Researcher: The target is an ArnR1-like winged helix-turn-helix domain-containing protein from a Thorarchaeota archaeon, possibly just one domain of it.

Target sequence: MESSESSTIATFSAETIRHLIGGMGIELLSLIQQGCVNDYELKRYSSITQGCLDVKIPLLKTLSLLTGDSDGYEITALGETFLQRVLGWED

Starting nanobody: DVQLVESGGGVVQPGGSLRLSCVASGYTDSLIVTGWYRQAPGKEREKVAHIFSFGGTVYADSAKGRFTISRDESKNTVYLQMNSLRPEDTAAYYCRAQGLSPSEDYWGQGTLVTVSS

Computed backbone of the complex, before any changes:
């Protein structure tokens, strides 16, 4: 079965996704990629509040950039590709 | 537009420390991430560290434990504190700042760090 994640990317451009999730969304994805995989760590290593997490996390999951729950988030392959495109990292 | 000016580079002995500064001016309110890259002679440019608007930090493996990135918002300045410097840290260090729009991608001129005995 083909992954539904490609259909999400085909619906929205990376530039559109940047504006939908904002700088905070990009920061959350980056922190999760680096190992901050739960709400406690995200709040400990940033000034992002629980109220902001309660809004942004569901959006990131709807866009298929993130999976998991408040005890164990994981960035998706689409999320990693998106971060590389937005932040301009070339490995 | 945003302009970035680095300072703090110099010559230091192995084991020494330096603090680099990157001062941003212009429309800095739109910036979402600021950080440091470096390029040693004959090598590709590599990330060192960056800091996001809400204080999250990311470090390359080579920087973890020795370098600390921080921000003073009152001065629009991002710092890279480099401790326990080694000869392999010798490079030109560049500040980079990005905004939400792809066109908001700014680089400083670089500051040279030389670590030699």

Numbering is sequential along each chain, with no antibody scheme. How does the nanobody sit?

Modeller: Its CDR2 lies against the target helix bearing Glu27, Ser30 and Gln34, and reaches the target's Ser47 loop. CDR3 meets target Arg18 and Leu87, while framework residues Tyr37 and Lys47 rest on target Trp89. All structures and outcomes here come from computation, not experiment.

Researcher: What does F52H do? Phe52, in CDR2, packs against target Glu27, Ser30 and Leu87.

Modeller: The modelled interaction gets much weaker, with no reliable placement of the binder. Histidine keeps a ring, but a smaller, more polar one, which probably suits target Leu87 poorly.

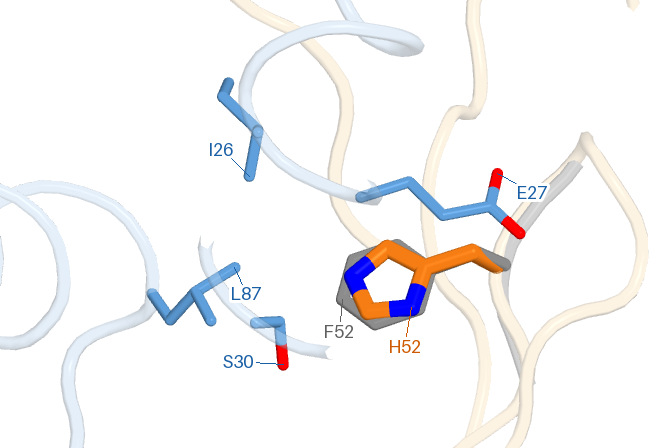
F52H overlaid on the starting pose near target Glu27, Ser30 and Leu87, with the old side chain gray, the new one orange and target residues blue. Each close-up shows one of several predicted models, with close polar atoms joined by dashes; the text goes by what most predictions agree on, which may be fewer bonds.

Researcher: And S53P? Its neighbour Ser53 only grazes target Glu27.

Modeller: The modelled interaction is essentially unchanged. Proline also just brushes Glu27, while the backbones of binder Thr57 and Tyr59 gain hydrogen bonds to target Gln34. The loop seems to tolerate a rigid residue here, but we keep serine.

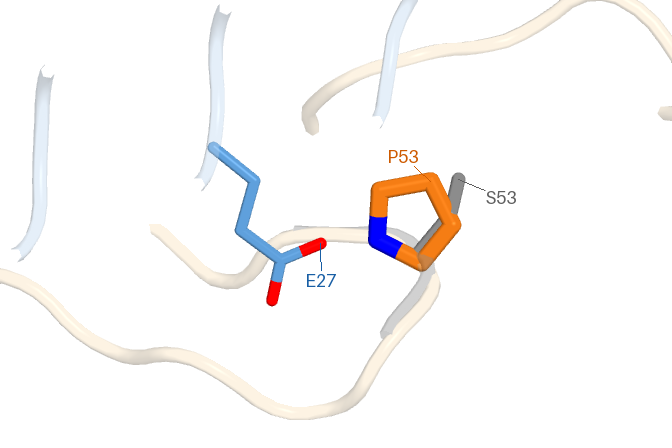
S53P beside target Glu27.

Researcher: In CDR3, the backbone of Gly99 hydrogen-bonds to target Arg18. What about G99V?

Modeller: It makes no real difference to the modelled interaction and is not kept. The backbone bond survives, presumably because it needs no particular side chain, though binder Leu100 and Pro102 lose some packing.

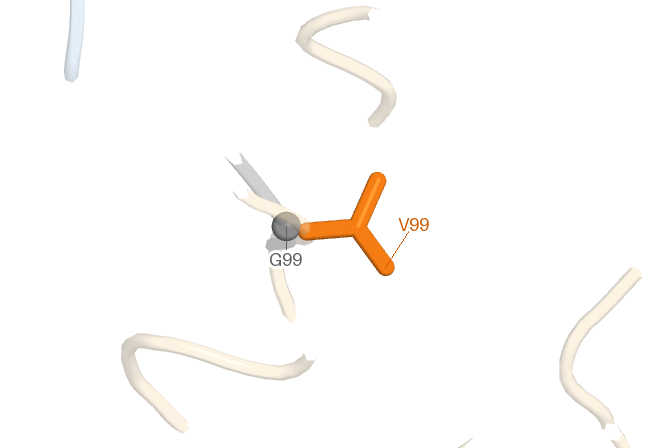
G99V, with no target residue close enough to draw.

Researcher: How does F52S fare, replacing the ring that lies on target Glu27, Ser30 and Leu87?

Modeller: The modelled interaction weakens sharply, and no dependable pose emerges. Together with histidine, serine suggests that this patch needs a large nonpolar side chain.

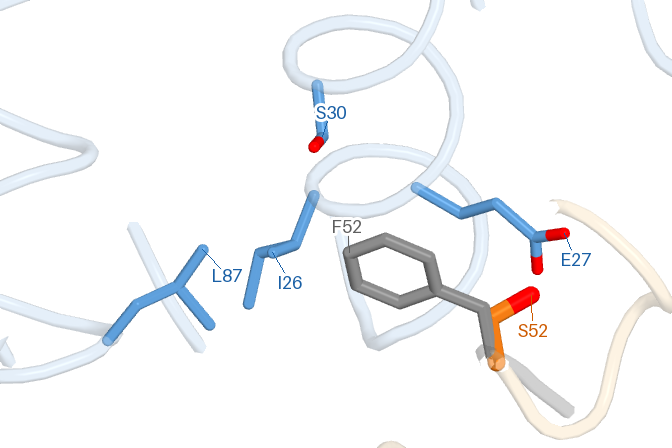
F52S overlaid on the starting pose near target Ile26, Glu27, Ser30 and Leu87.

Researcher: Consider F54N. Phe54, in CDR2, packs on target Met24, Glu27 and Ile48, and its backbone bonds to target Glu27 and Ser47.

Modeller: This variant has a far weaker modelled interaction and an uncertain pose. A short polar amide is probably a poor substitute for a ring against methionine and isoleucine.

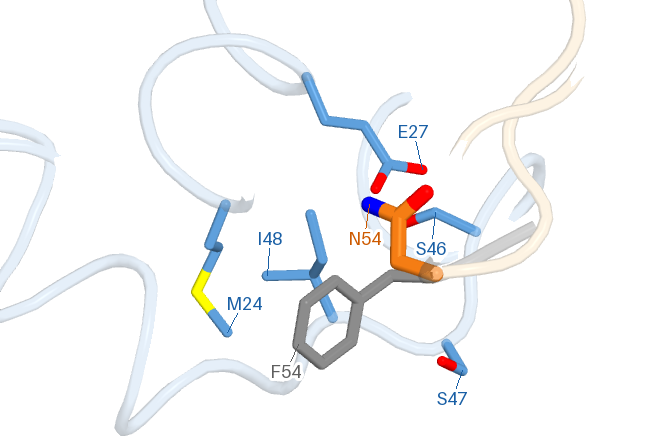
F54N overlaid on the starting pose near target Met24, Glu27, Ser47 and Ile48.

Researcher: Gly56, also in CDR2, bonds to target Glu27 through its backbone. What follows from G56V?

Modeller: A much weaker modelled interaction, without a trustworthy pose. Glycine takes little room and allows unusual backbone angles, so branched valine may crowd the target helix or strain the turn.

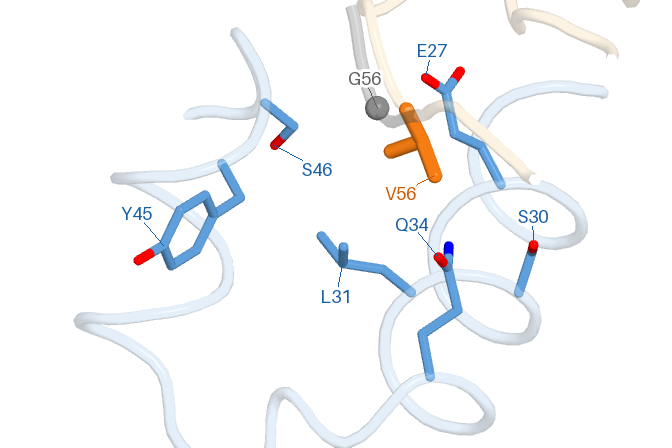
G56V near target Glu27, Ser30, Leu31 and Gln34.

Researcher: What about F54S, at the ring that meets target Met24, Glu27 and Ile48?

Modeller: The modelled interaction becomes far weaker. Serine hydrogen-bonds to target Glu27 and keeps the backbone bonds to target Ser47, but the ring's packing is gone, as is binder Gly55's bond to Glu27. The new polar contact apparently cannot replace the buried surface.

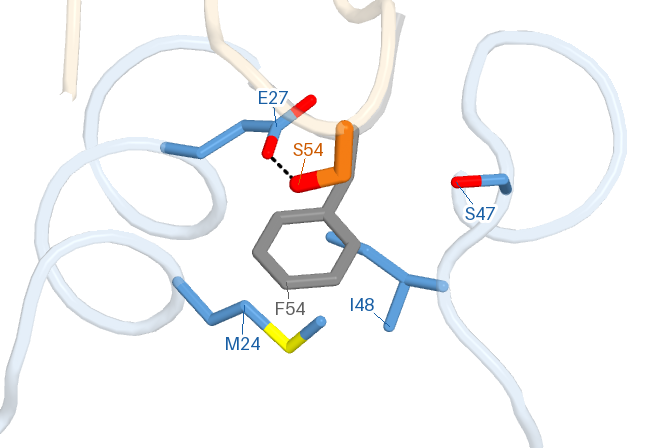
F54S among target Met24, Glu27, Ser47 and Ile48.

Researcher: Ile32, in CDR1, sits on target Gly23. How does I32L compare?

Modeller: It weakens the modelled interaction. Leucine touches target Ile26 as well as Gly23, and contacts with target Trp89 appear elsewhere, so the contacts don't explain the decline. The starting sequence is still the working design.

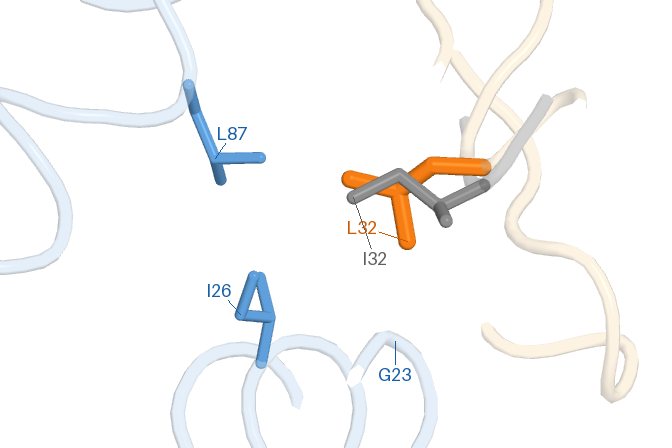
I32L near target Gly23, Ile26 and Leu87.

Researcher: And G99E, where the glycine backbone bonds to target Arg18?

Modeller: The modelled interaction gets stronger, and this becomes the working design. The backbone bond persists, binder Gln98 now packs on and hydrogen-bonds to Arg18, and binder Lys47 reaches target Asp91. Binder Leu100 and Pro102 lose the same packing as with valine. Negative charge near the arginine may help, although Glu99 shows no salt bridge.

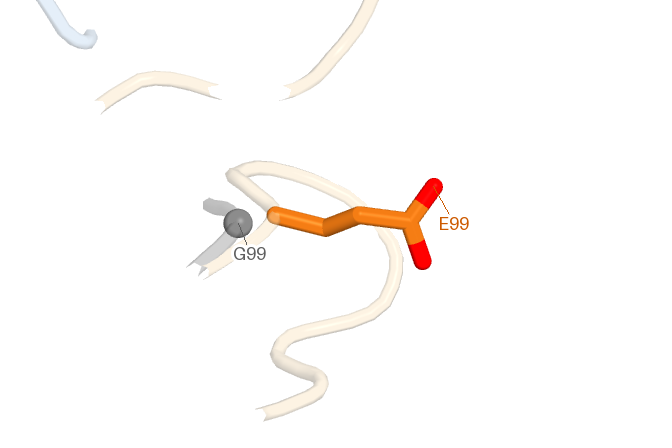
G99E, with no target residue near enough to be shown.

Researcher: What does Q98E do next door? Gln98 packs on target Arg18 and Leu87, bonding to Arg18 and the Leu87 backbone.

Modeller: The modelled interaction turns much weaker, leaving the pose unresolved. Glutamine can donate a hydrogen bond to a backbone carbonyl and glutamate cannot, which may outweigh any attraction to the arginine.

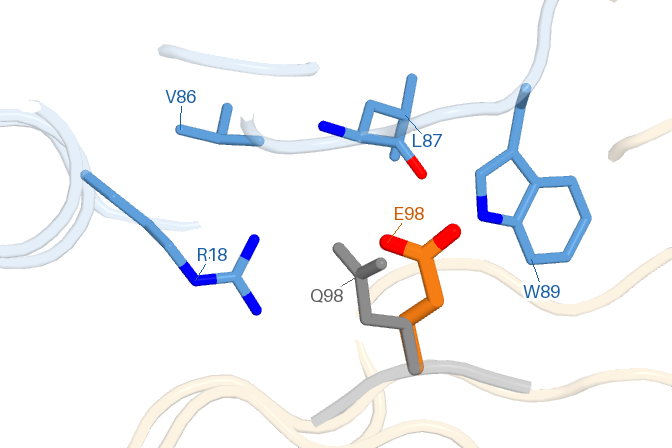
Q98E overlaid on the working design's pose near target Arg18, Val86, Leu87 and Trp89.

Researcher: His50, at the start of CDR2, leans on target Trp89. What happens with H50T?

Modeller: The result is a far weaker modelled interaction and no convincing pose. Threonine's branching close to the backbone may fit badly here, but that is a guess.

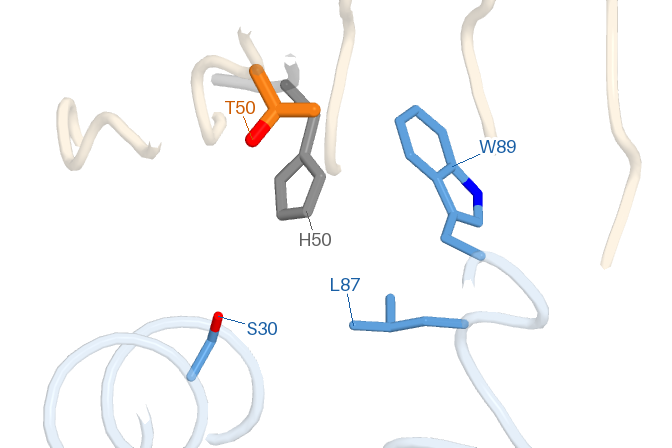
H50T near target Ser30, Leu87 and Trp89.

Researcher: Val33, in CDR1, makes only light contact with target Leu87 and Trp89. How about V33R?

Modeller: The modelled interaction is much weaker. Arginine packs on both, but binder Lys47 loses target Trp89, Phe52 loses target Leu87, and Phe54 loses a backbone bond to target Ser47. The long, charged side chain probably disturbs its neighbours' fit.

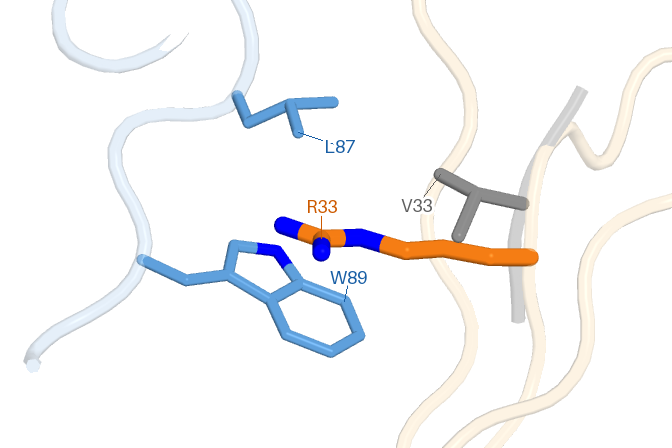
V33R beside target Leu87 and Trp89.

Researcher: What of S53E, at the serine that skims target Glu27?

Modeller: It strengthens the modelled interaction, so the working design is now G99E+S53E. Glu53 only brushes target Gly23 and Glu27. Farther away, binder Ser101 gains a hydrogen bond to target His19, while Gln98 stops packing on target Arg18. Any benefit looks indirect, and the contacts leave its cause unclear.

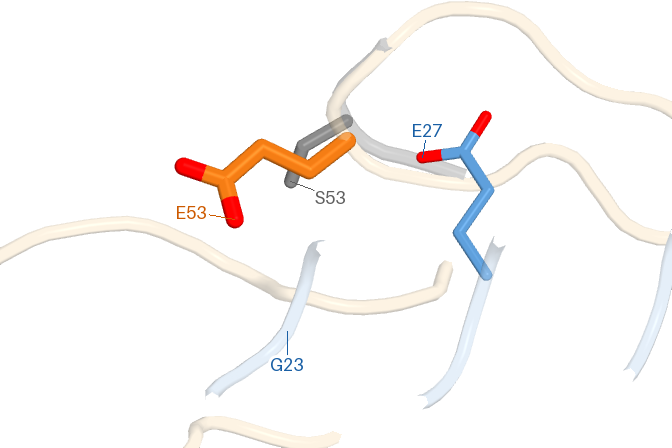
S53E near target Gly23 and Glu27.

Researcher: How does F54S behave in this background? Phe54 still covers target Met24, Glu27 and Ile48.

Modeller: The modelled interaction gets weaker, though less severely than before. Serine touches Met24 and hydrogen-bonds to Glu27, but misses Ile48, and binder Gln98 loses its bond to the target Leu87 backbone. Serine again seems too small for the site.

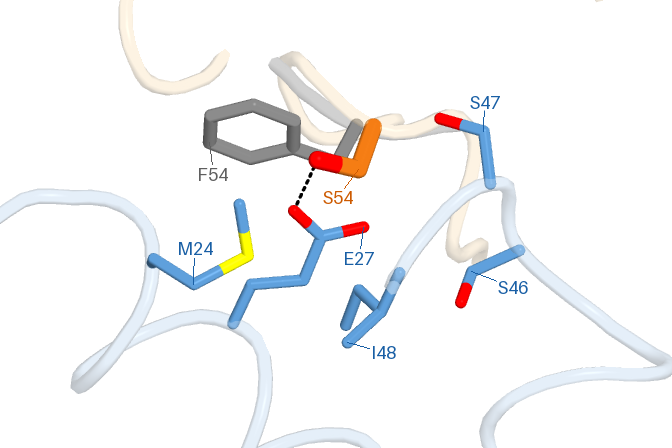
F54S surrounded by target Met24, Glu27, Ser46, Ser47 and Ile48.

Researcher: And H50N, replacing the histidine against target Trp89?

Modeller: Here the modelled interaction grows stronger, making G99E+S53E+H50N the working design. Asn50 has no lasting target contact, and binder Val33 and Arg96 also leave Trp89. Meanwhile the backbones of binder Thr57 and Tyr59 bond to target Gln34, and Val58 packs on target Ser30. Asparagine may let CDR2 settle against the helix in a way threonine does not. Those same contacts appeared with S53P without benefit, however, so they are not a full explanation.

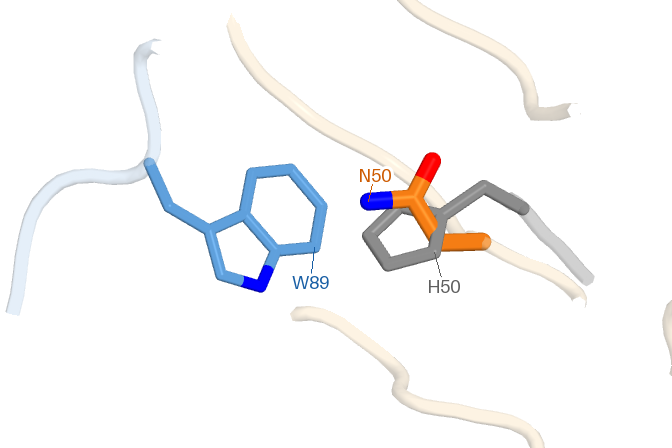
H50N beside target Trp89.

Researcher: What does F54D do to the ring's site among target Met24, Glu27 and Ile48?

Modeller: The modelled interaction weakens greatly, and the binder cannot be placed with confidence. Aspartate removes nonpolar surface and would put negative charge beside Glu27, both probably costly.

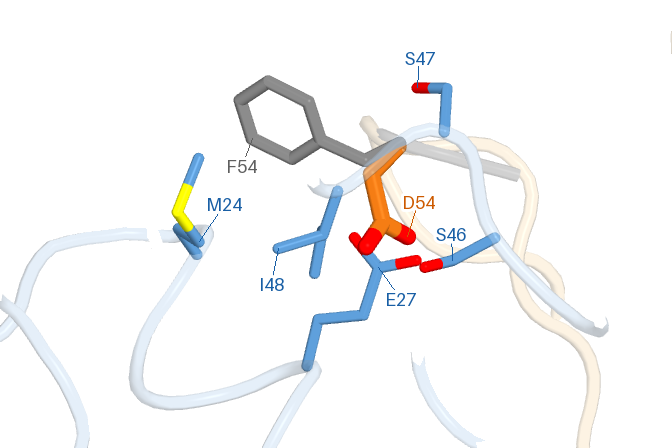
F54D overlaid on the working design's pose near target Met24, Glu27, Ser47 and Ile48.

Researcher: And F54V, with a nonpolar side chain facing those same target residues?

Modeller: That gives a weaker modelled interaction. Valine packs on target Met24 and Ser47, but no longer on Glu27 or Ile48. It probably lacks the ring's reach and breadth.

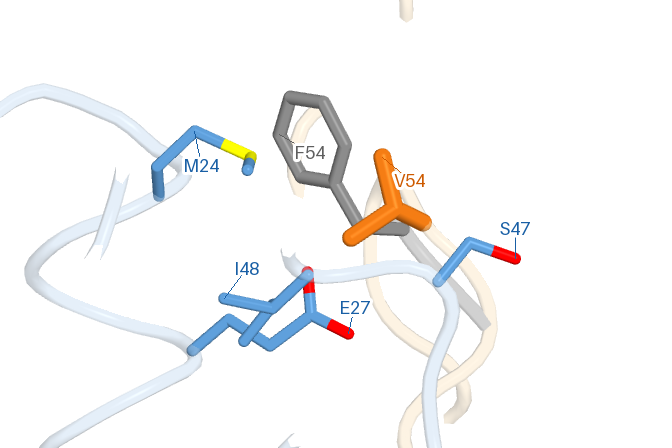
F54V among target Met24, Glu27, Ser47 and Ile48.

Researcher: How does G56S fare, at the glycine whose backbone bonds to target Glu27?

Modeller: The modelled interaction is weaker. Serine adds a side-chain bond to Glu27 and packs on it and target Leu31, but binder Thr57 and Tyr59 lose their bonds to target Gln34, and Val58 leaves target Ser30. As with valine, a side chain here seems to disturb how CDR2 lies.

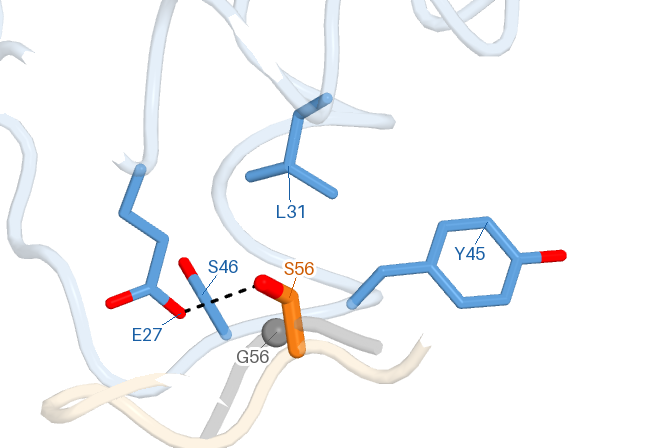
G56S near target Glu27, Leu31, Tyr45 and Ser46.

Researcher: What about F54I, where phenylalanine packs on target Met24, Glu27 and Ile48?

Modeller: The modelled interaction gets much weaker. Isoleucine touches all of them, adds target Ser46 and keeps the backbone bonds, so the contacts don't account for the loss. The flat aromatic shape may matter beyond hydrophobicity alone.

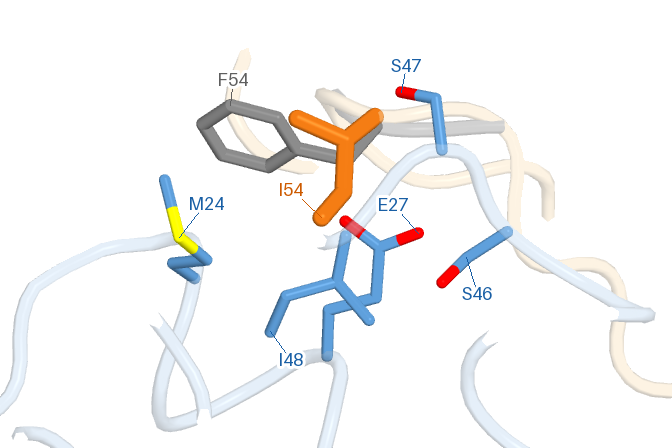
F54I among target Met24, Glu27, Ser46, Ser47 and Ile48.

Researcher: Which design comes out best overall?

Modeller: H50N+S53E+G99E, whose modelled interaction is far stronger than the starting design's, with a confidently predicted interface.

Final sequence: DVQLVESGGGVVQPGGSLRLSCVASGYTDSLIVTGWYRQAPGKEREKVANIFEFGGTVYADSAKGRFTISRDESKNTVYLQMNSLRPEDTAAYYCRAQELSPSEDYWGQGTLVTVSS

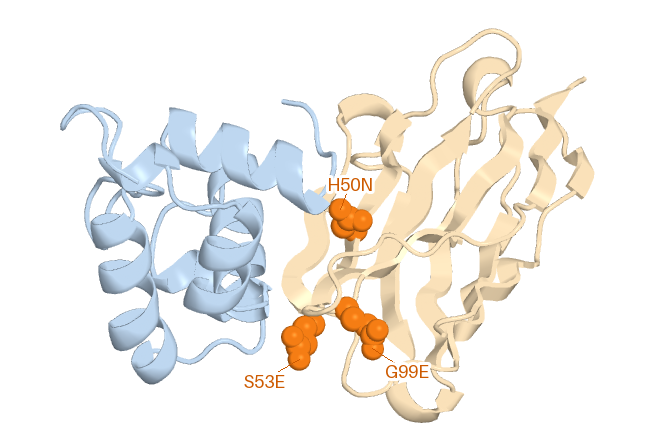
The whole final complex, with the target pale blue, the binder pale orange and the changed side chains as orange spheres.

Researcher: So what does this target want from a binder?

Modeller: The predictions favor phenylalanine at binder position 52, over target Glu27, Ser30 and Leu87, and at 54, against target Met24 and Ile48. They favor glycine at 56, with the CDR2 backbone bonding to target Glu27, Gln34 and Ser47. In CDR3, Gln98 links target Arg18 to the backbone around target Val86 and Leu87, and framework Tyr37 and Lys47 cover target Trp89.

The predicted gains come at the margins, from asparagine at 50 and glutamate at 53 and 99, side chains with little direct target contact. In the binder, the predictions argue against polar residues at 52, small, polar or branched replacements at 54, serine or valine at 56, glutamate at 98, threonine at 50, arginine at 33 and leucine at 32. Extra contacts alone are a poor guide, since several variants gain them while the modelled interaction gets weaker.